# Recognition of a Clostridium tertium transposase domain by a minibinder

The target is an IS801/IS1294 domain-containing transposase protein from Clostridium tertium, possibly represented here by a single domain: MKWILNRDSELLPVHYFHIVFTVPDLFKEITKYNKRVIYNILFKAVSETVKETSLNTKNLGAITGFFSILHTWTQKLKLHPHIHCVVPGGGFSSDKLKWIKSPKNYFINVKILSTVFKGKYLNYIEKAFSA

The starting design is a 93-residue minibinder: SREEELQEEADRRIAEAQERAEAEIREIVEEDAEEGEEGDVLIMVEFLDRNGNKLLQLQGPLSRKKEKRVLRIVLGLFAEIEEIAEELEEALQ

Predicted complex (target, then binder):
């Protein structure tokens, strides 16, 4: 659900990671009636999670980019938003002079990604719906 | 200085690669609009320059049948940026 899998090397000979972010079904109702707000929160939480965890020297220690696709429905047409995030297998060092390569089979600890993402998502939900 | 000139050249090449990728992705998104198709998914493309500033931010609907085309463009961009970065690193040694 939120773990790292490098599956698409056959498209190009490049090193990258495919990460899926999703949220519990209990948010289904507020999502149904607040799609634009919820989808923006999802994209923002994913973006900040990837950037912050990647920059941390205990993890990758690099400035990286990413590509995200939001799928809003399952193949069975149930509302279940999830984000497929594609991240390059490296990035620029904090001094911007070096390319730091990630290990080929490991990006960032899944528990770190999950914990940071959950915290950011819940914080943005609280800010958006407590006013 | 020579180091600053090399870094500026790398930044220009990265910016140019990002502009080309953005134009290609926008064209694909516009194909869906012209074909009268509503997007099945939403995309967000966010790429940062070497300083962490956003250079490319594109959000819009995309049909699932075109996801692989967009992914291929993005992976090509990642490969190009890595190549530029490695050339810069080598030149600075």
């Amino acid at each position: 659900m939120k773990w790292i899998l490098n599956r698409d090397s056959e498209l190009l000979p490049v090193h990258y990671f495919h990460i899926v972010f999703t949220v519990p079904d209990l948010f289904k109702e507020i999502t149904k009636y607040n799609k634009r707000v919820i989808y923006n929160i999802l994209f923002k939480a994913v973006s900040e999670t990837v950037k912050e965890t990647s920059l941390n020297t205990k993890n990758l220690g690099a400035i990286t980019g990413f590509f995200s696709i939001l799928h809003t429905w399952t193949q069975k047409l149930k509302l279940h938003p999830h984000i497929h995030c594609v991240v390059p297998g490296g990035g620029f060092s904090s001094d911007k002079l070096k390319w730091i390569k990630s290990p080929k089979n490991y990006f960032i600890n899944v528990k770190i990604l999950s914990t940071v993402f959950k915290g950011k998502y819940l914080n943005y939900i609280e800010k958006a719906f407590s006013a | 200085s020579r180091e600053e000139e090399l870094q500026e050249e790398a930044d220009r090449r990265i910016a140019e690669a990002q502009e080309r990728a953005e134009a290609e992705i926008r064209e694909i998104v516009e194909e869906d609009a012209e074909e009268g198709e509503e997007g099945d998914v939403l995309i967000m493309v966010e790429f940062l320059d070497r300083n962490g500033n956003k250079l490319l931010q594109l959000q819009g609907p995309l049909s699932r049948k075109k996801e692989k085309r967009v992914l291929r463009i993005v992976l090509g961009l990642f490969a190009e940026i890595e190549e530029i970065a490695e050339e810069l690193e080598e030149a600075l040694q």

The binder's first strand pairs with the target strand running from F66 to L70, beside target F43 and K51. Its second helix crosses a largely hydrophobic target surface formed by F67, V86, P88, F92 and W99, and the loop after its first strand meets target K96. All structures and binding outcomes here are computed, and none has been measured.

Substitutions always refer to the binder. Each design is made from, and compared with, the current lead, initially the starting design.

## 1. I14V/E67Q/V74L/A85Y

Binder I14 touches target F92, V74 touches target F67, and A85 meets target F92 and W99. Binder E67 lies against target I69 and hydrogen-bonds to H71. The variant shows poorer predicted binding and is set aside.

L74 and Y85 keep their partners, but the shorter V14 loses target F92, and Q67 keeps only the hydrogen bond. Thinner packing may be responsible, though no single substitution can be blamed.

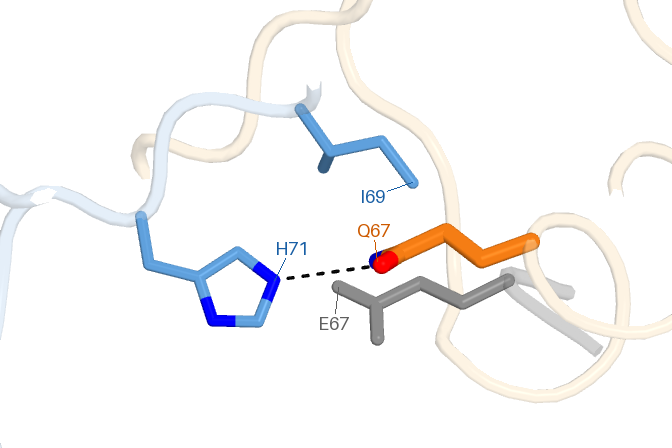
E67Q beside target I69 and H71, with the old side chain gray, the new one orange and target residues blue. The close-ups each come from a single predicted structure, whose polar contacts are dashed; the description keeps to bonds found in a majority of the models.

## 2. R72Q/F78W

Binder R72 grazes target L11 and L12, while F78 rests on target F66 and P88. The R72Q/F78W variant is predicted to be no different from the current lead, which stays.

The larger indole of W78 also reaches target V86 and V87. Q72 makes no lasting contact, and the binder lets go of target L97, so gains and losses may cancel.

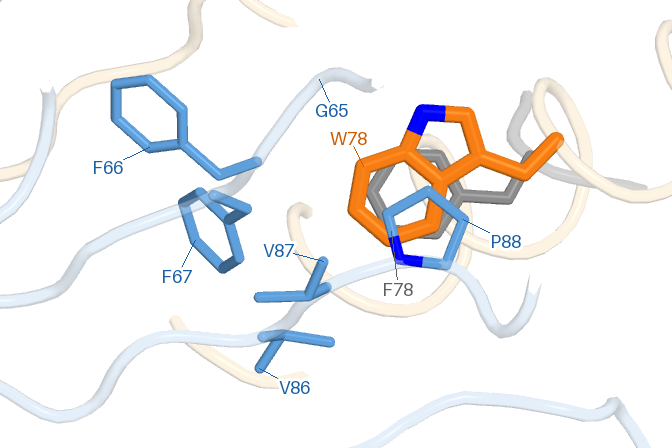
F78W among target F66, F67, V86, V87 and P88.

## 3. I14V/M44L/R50L/L75V

Binder I14 and R50 touch target F92, and R50 also contacts K96, hydrogen-bonding to its backbone. Binder M44 lies on target F43, and L75 on target V14 and Y16. Given these substitutions, predicted binding stays level, and the lead is unchanged.

Binder V14 again loses its contact, but L44, L50 and V75 retain their packing partners, with V75 adding target L12. Aliphatic replacements seem tolerable here, even for arginine.

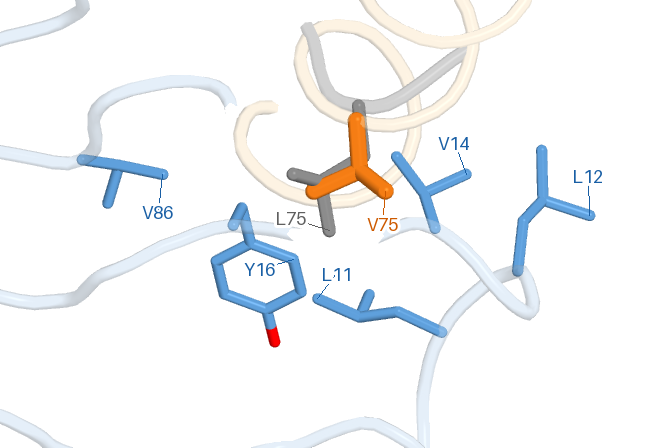
L75V near target L12, V14 and Y16.

## 4. E37G/L42E/E80D

Binder L42 packs against target Y39, F43 and L70 and pairs with the L70 backbone. Binder E37 and E80 have no stable partners. E37G/L42E/E80D likely leaves predicted complex formation unaffected and is not adopted.

E42 gives up target Y39 but keeps the rest. Strand pairing uses main-chain atoms, which may explain why a charged side chain is acceptable.

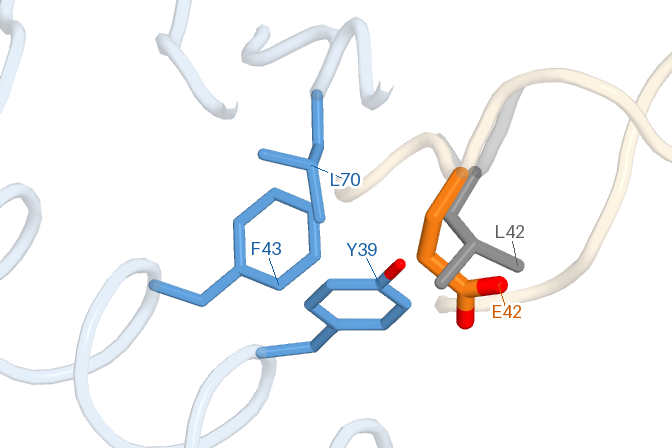
L42E beside target Y39, F43 and L70.

## 5. L42E/E80D

The same two substitutions are made without E37G, again replacing the leucine that meets target Y39, F43 and L70. With L42E/E80D, the binder is predicted to grip the target about the same, so the starting design remains the lead.

E42 now forms a salt bridge with target R36. An exposed ion pair must compete with water and may only repay the lost Y39 packing.

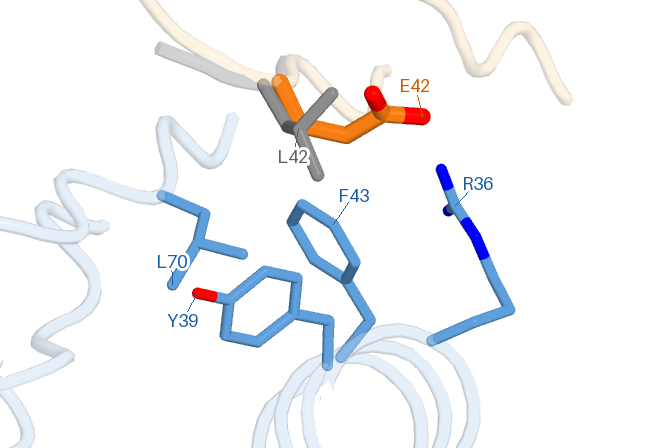
L42E with target R36, Y39, F43 and L70.

## 6. N51A/F78W

Binder N51 touches target K96, and F78 sits on target F66 and P88. With N51A/F78W, predicted affinity rises, and this design becomes the current lead.

W78 spreads across target F66, F67, V86, V87 and P88. A51 releases K96, while binder R50 gains a main-chain hydrogen bond to it and binder L48 reaches target F92 and W99. Fuller hydrophobic coverage is plausible as a cause, but F78W brought no gain in design 2, so the credit belongs to the pair.

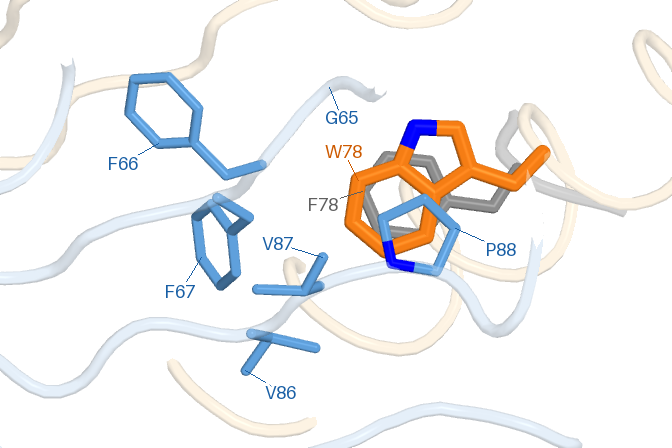
F78W against target F66, F67, V86, V87 and P88.

## 7. Q7L/I43L/R50S/I81R

Binder Q7 touches target L97, I43 touches target F67, and I81 touches target F92. Binder R50 spans target F92 and K96. The variant shows much poorer predicted binding and is discarded.

L7 and L43 remain in contact. S50, however, loses F92 and the hydrogen bonds to K96, and R81 only brushes F92. Stripping nonpolar cover from this target ring is a likely cost.

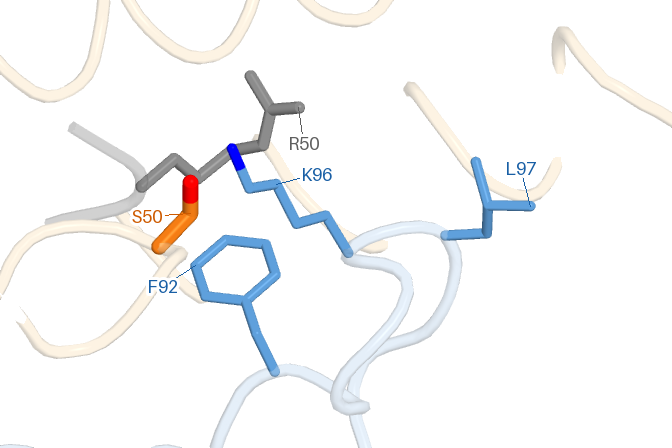
R50S near target F92, K96 and L97.

## 8. E38L/I43M/R50I/E89K

Binder E38 has no stable partner, I43 lies on target F67, R50 engages target F92 and K96, and E89 meets target K98. This variant is predicted to be a weaker binder than the current lead, which stands.

M43 keeps F67, and I50 keeps F92 and a main-chain bond but no longer packs against K96. K89 loses contact, perhaps because it brings positive charge to a lysine-rich target loop.

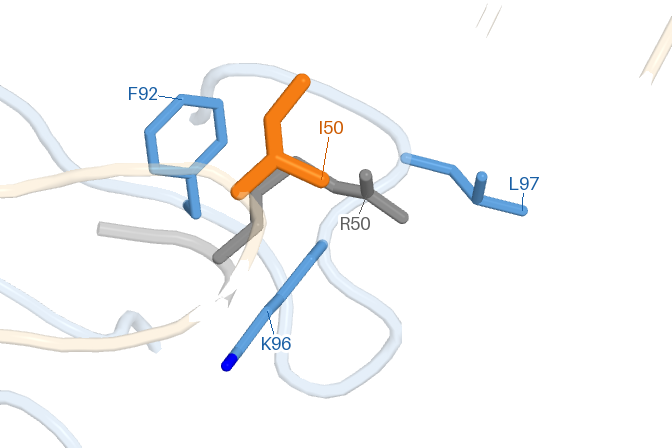
R50I near target F92, K96 and L97.

## 9. E38G/R50E

Binder E38 lies off the interface, whereas R50 packs against target F92 and hydrogen-bonds with K96. Given E38G/R50E, predicted binding drops, and neither substitution is kept.

E50 still touches K96 but loses F92 and the hydrogen bonds. No salt bridge forms despite the opposite charges. Those losses may matter, as may the added flexibility of glycine.

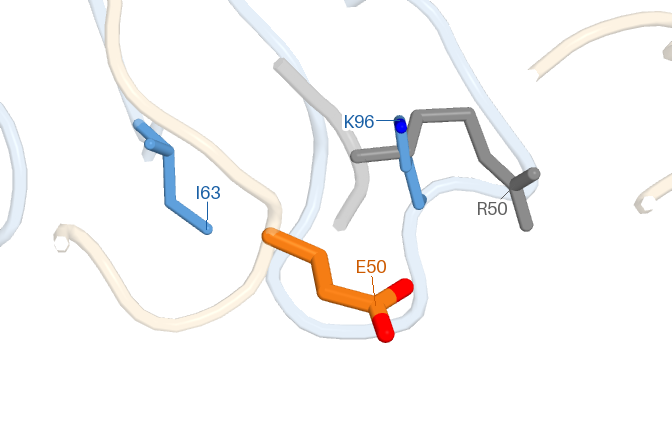
R50E near target I63 and K96, with the old binder superimposed on the new pose.

## 10. G39A/V45L/R50E/W78F

Binder G39 skims target W73, V45 touches target F67, R50 holds target F92 and K96, and W78 covers the patch around target P88. The combination likely leaves predicted complex formation unaffected, and the lead stays.

E50 hardly reaches K96, and F78 retains the patch except for F67, which L45 still touches. New contacts from binder E3 to target L97 and binder I14 to target F92 may compensate. Neither R50 nor W78 appears indispensable.

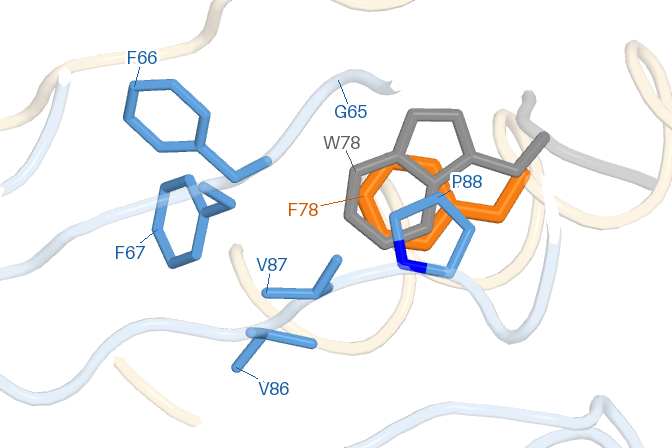
W78F among target F66, F67, V86, V87 and P88.

## 11. L42E/L56S/R72Q

Binder L42 meets target Y39, F43 and L70, L56 has no stable partner, and R72 grazes target L12. With L42E/L56S/R72Q, the binder is predicted to grip the target better, and all three substitutions join the lead.

E42 keeps F43 and the strand pairing, while S56 and Q72 make no lasting contacts. Binder V41 and I43 regain target I69, and binder I14 regains target F92. The benefit may be indirect, since L42E and R72Q both appeared earlier in neutral designs.

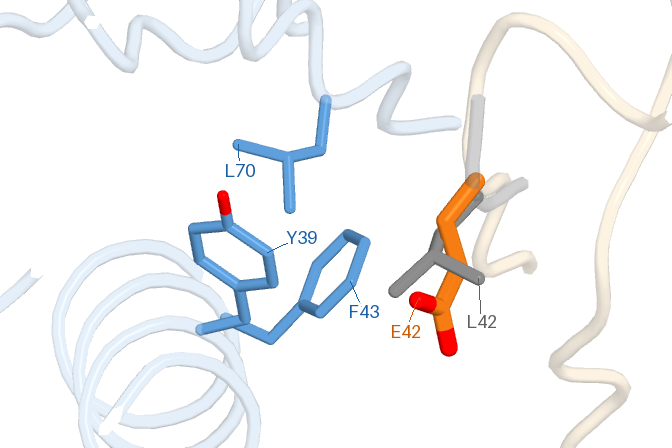
L42E alongside target Y39, F43 and L70.

## 12. R12E/E80D

Binder R12, in the first helix, and E80, in the second, have no stable target contacts. With R12E/E80D, predicted affinity holds steady, and the lead is retained.

Neither new residue engages the target, which probably explains why even a charge reversal is tolerated.

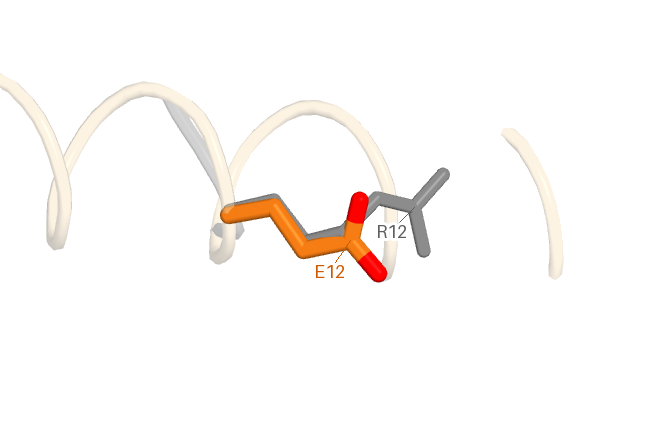
R12E, with no target residue close enough to be drawn.

## 13. A15E/K68R/E80D

Binder A15, K68 and E80 are helical residues without lasting partners on the target. The variant shows unchanged predicted binding and is not taken forward.

The replacements also stay clear of the target. Binder E42 recovers its packing on target L70, with no evident benefit.

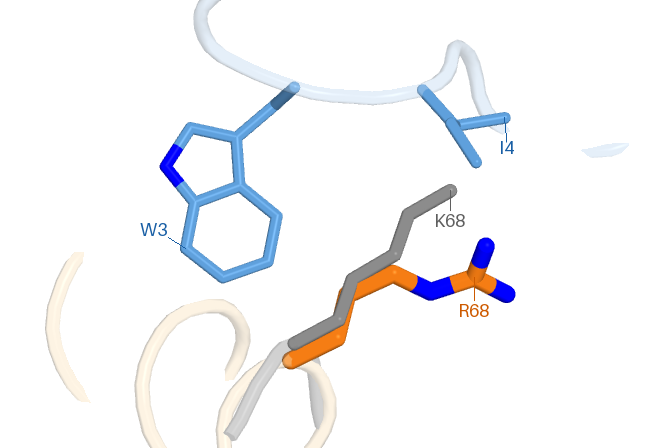
K68R with target W3 and I4 nearby.

## 14. I43L/A51F/E89F

Binder I43 packs against target F67 and I69, A51 grazes target K96, and E89 meets target K98. This variant is predicted to be a weaker binder than the current lead and is dropped.

F51 settles on K96, and F89 contacts target F92 and the stretch from K96 to W99. Yet L43 loses I69, and binder R50 loses K96. The new rings may crowd out existing interactions.

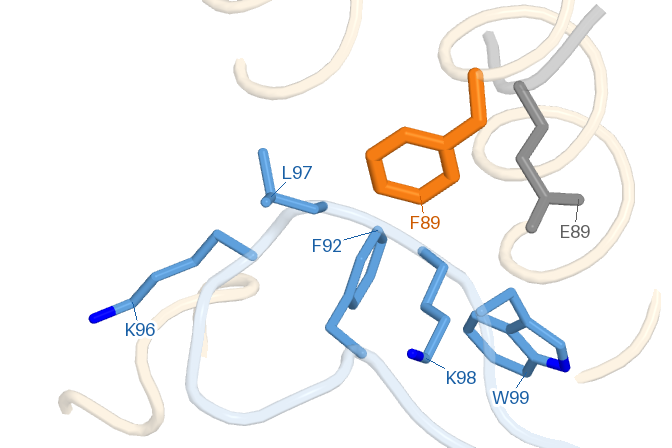
E89F beside target F92, K96, L97, K98 and W99.

## 15. L48I/E67R

Binder L48 touches target K51 and G65, while E67 packs on target I69 and hydrogen-bonds to H71. Given L48I/E67R, predicted binding drops sharply, and the lead stands.

I48 shifts to target F92 and W99, while binder I81 loses W99. R67 keeps I69 but loses the hydrogen bond, plausibly because arginine cannot accept one as glutamate does. Either change could be costly.

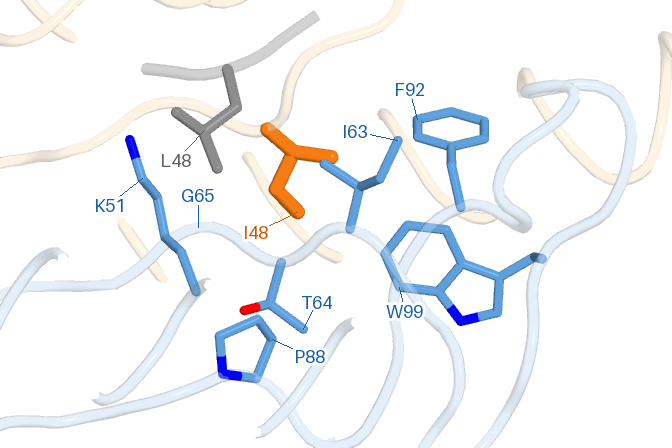
L48I amid target K51, G65, F92 and W99.

## 16. R50Q/K54G/R64A

Binder R50 engages target F92 and K96, K54 has no stable partner, and R64 lightly touches target H71. R50Q/K54G/R64A likely disfavors complex formation, by a large predicted margin, and is set aside.

None of the replacements holds a contact, and binder V41 loses target I69 and H71. Both ends of the paired strand seem to loosen together.

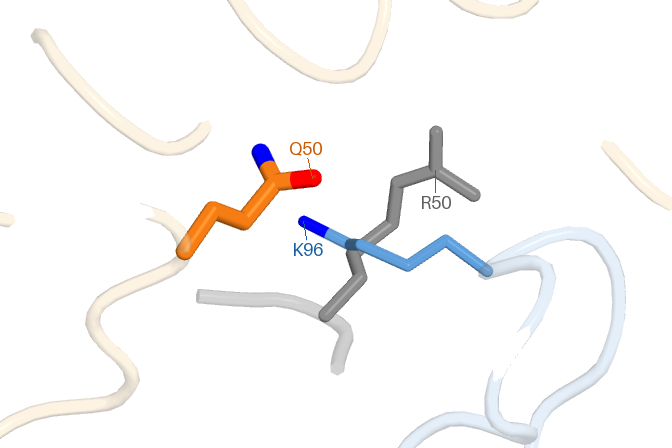
R50Q near target K96, with the old binder overlaid on the new pose.

## 17. E46M/E82D/E89A

Binder E46 hydrogen-bonds to target S47, forms a salt bridge with K51 and packs on F66. Binder E82 meets target W99 and K101, and E89 meets target K98. With these substitutions, the binder is predicted to grip the target far worse, and the lead is unchanged.

M46 stays on F66 but loses both polar side-chain interactions. D82 preserves the K101 salt bridge, while A89 loses K98. Removing acidic partners from target lysines probably contributes.

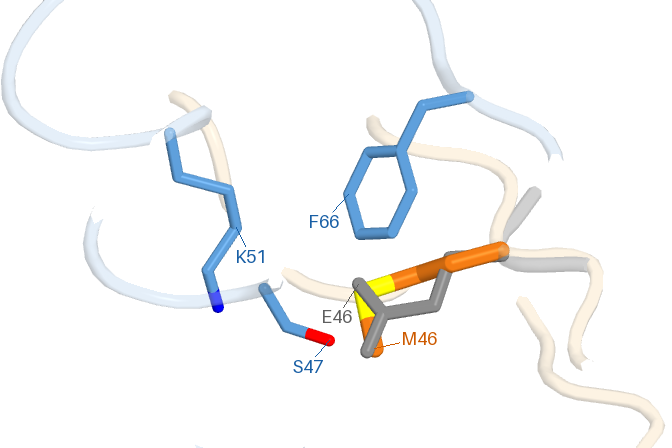
E46M beside target S47, K51 and F66.

## 18. L58I/G60E/K66Y/E80D

Binder L58 and G60 lie in the second strand, and K66 and E80 in the second helix, all without stable target contacts. With L58I/G60E/K66Y/E80D, predicted affinity rises, and this design becomes the current lead.

The new residues make no lasting target contacts either. Binder E42 gains target L70, while binder V45 loses target F67 and binder E46 loses its bond to target S47. These shifts do not explain the gain. Isoleucine suits strands and glutamate is less flexible than glycine, so a firmer binder fold is one possibility.

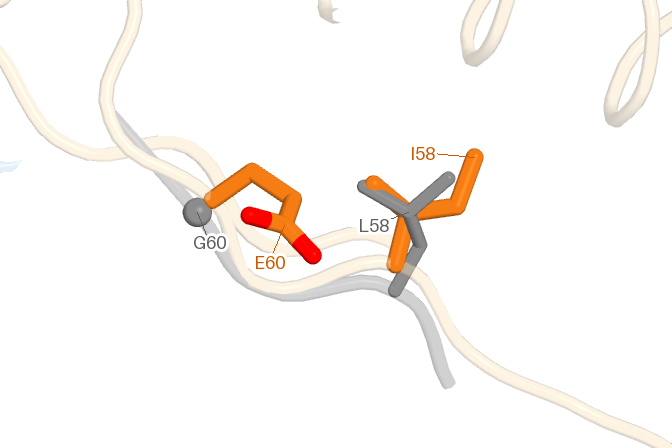
L58I and G60E, with no target residue near enough to be drawn.

## 19. E42Q/M44F/E67F/W78L

In the lead, binder E42 forms a salt bridge with target R36, and E42 and M44 pair with the backbone of target L70 and S68. Binder E67 bonds to target H71, and W78 covers the patch around target P88. The variant shows much poorer predicted binding and is discarded.

Q42 loses the salt bridge and its pairing, and F44 pairs with target I69 instead, suggesting a slipped strand register. F67 of the binder turns to target W3, and L78 retains only P88. Several anchors are lost at once.

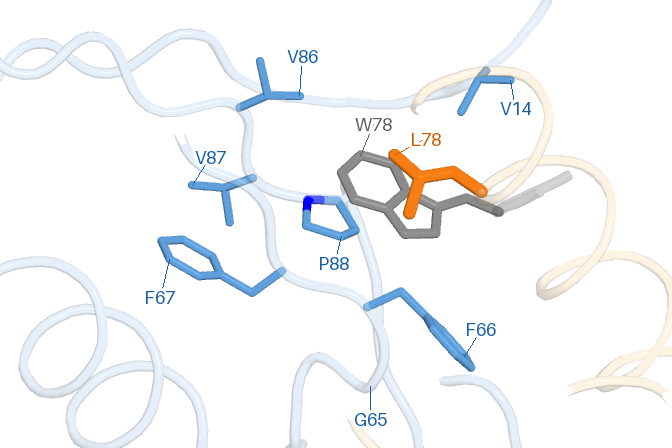
W78L among target F66, F67, V86, V87 and P88.

## What the predictions favor

Design 18 is the best overall, with a confidently modelled interface and far better predicted binding than the start. It carries L42E/N51A/L56S/L58I/G60E/K66Y/R72Q/F78W/E80D.

Its sequence is: SREEELQEEADRRIAEAQERAEAEIREIVEEDAEEGEEGDVEIMVEFLDRAGNKLSQIQEPLSRKYEKRVLQIVLGLWADIEEIAEELEEALQ

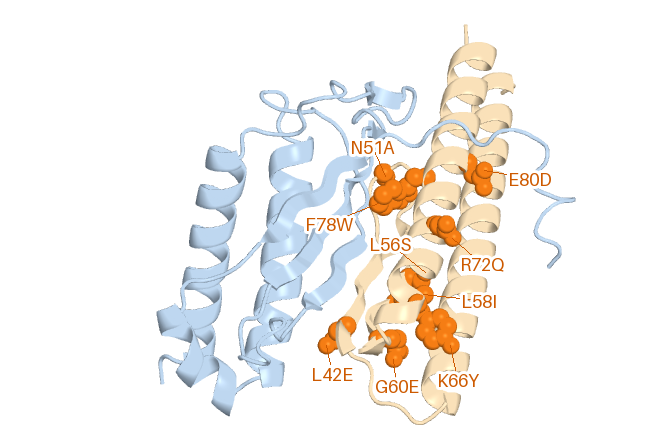
The final complex, with the target pale blue, the binder pale orange and side chains that differ from the start as orange spheres.

Because substitutions came in groups, preferences at single positions remain inferences. The predictions favor a binder strand held in register, with positions 42 and 44 paired to target L70 and S68, and isoleucine at 43 packed against target F67 and I69. Position 42 accepts leucine or glutamate, and 44 methionine or leucine.

The second helix supplies the hydrophobic face. Binder V70, L71 and V74 cover target F67, an aromatic residue at 78 covers the patch around target P88, and I81 and A85 meet target F92 and W99.

Around this face, the predictions favor glutamates at binder 46, 82, 86 and 89, facing target K51, K101 and K98, and at 67 for target H71. Arginine at 50 bridges target F92 and K96; it is sometimes replaceable, but no design lacking it improves on its lead.

Changes to avoid are those seen in designs predicted to be weaker: replacing binder I43, E46, E67 or E89, putting a charge at 81, shrinking 78 to leucine, crowding the target's K96 loop with aromatic rings, or disturbing the strand pairing.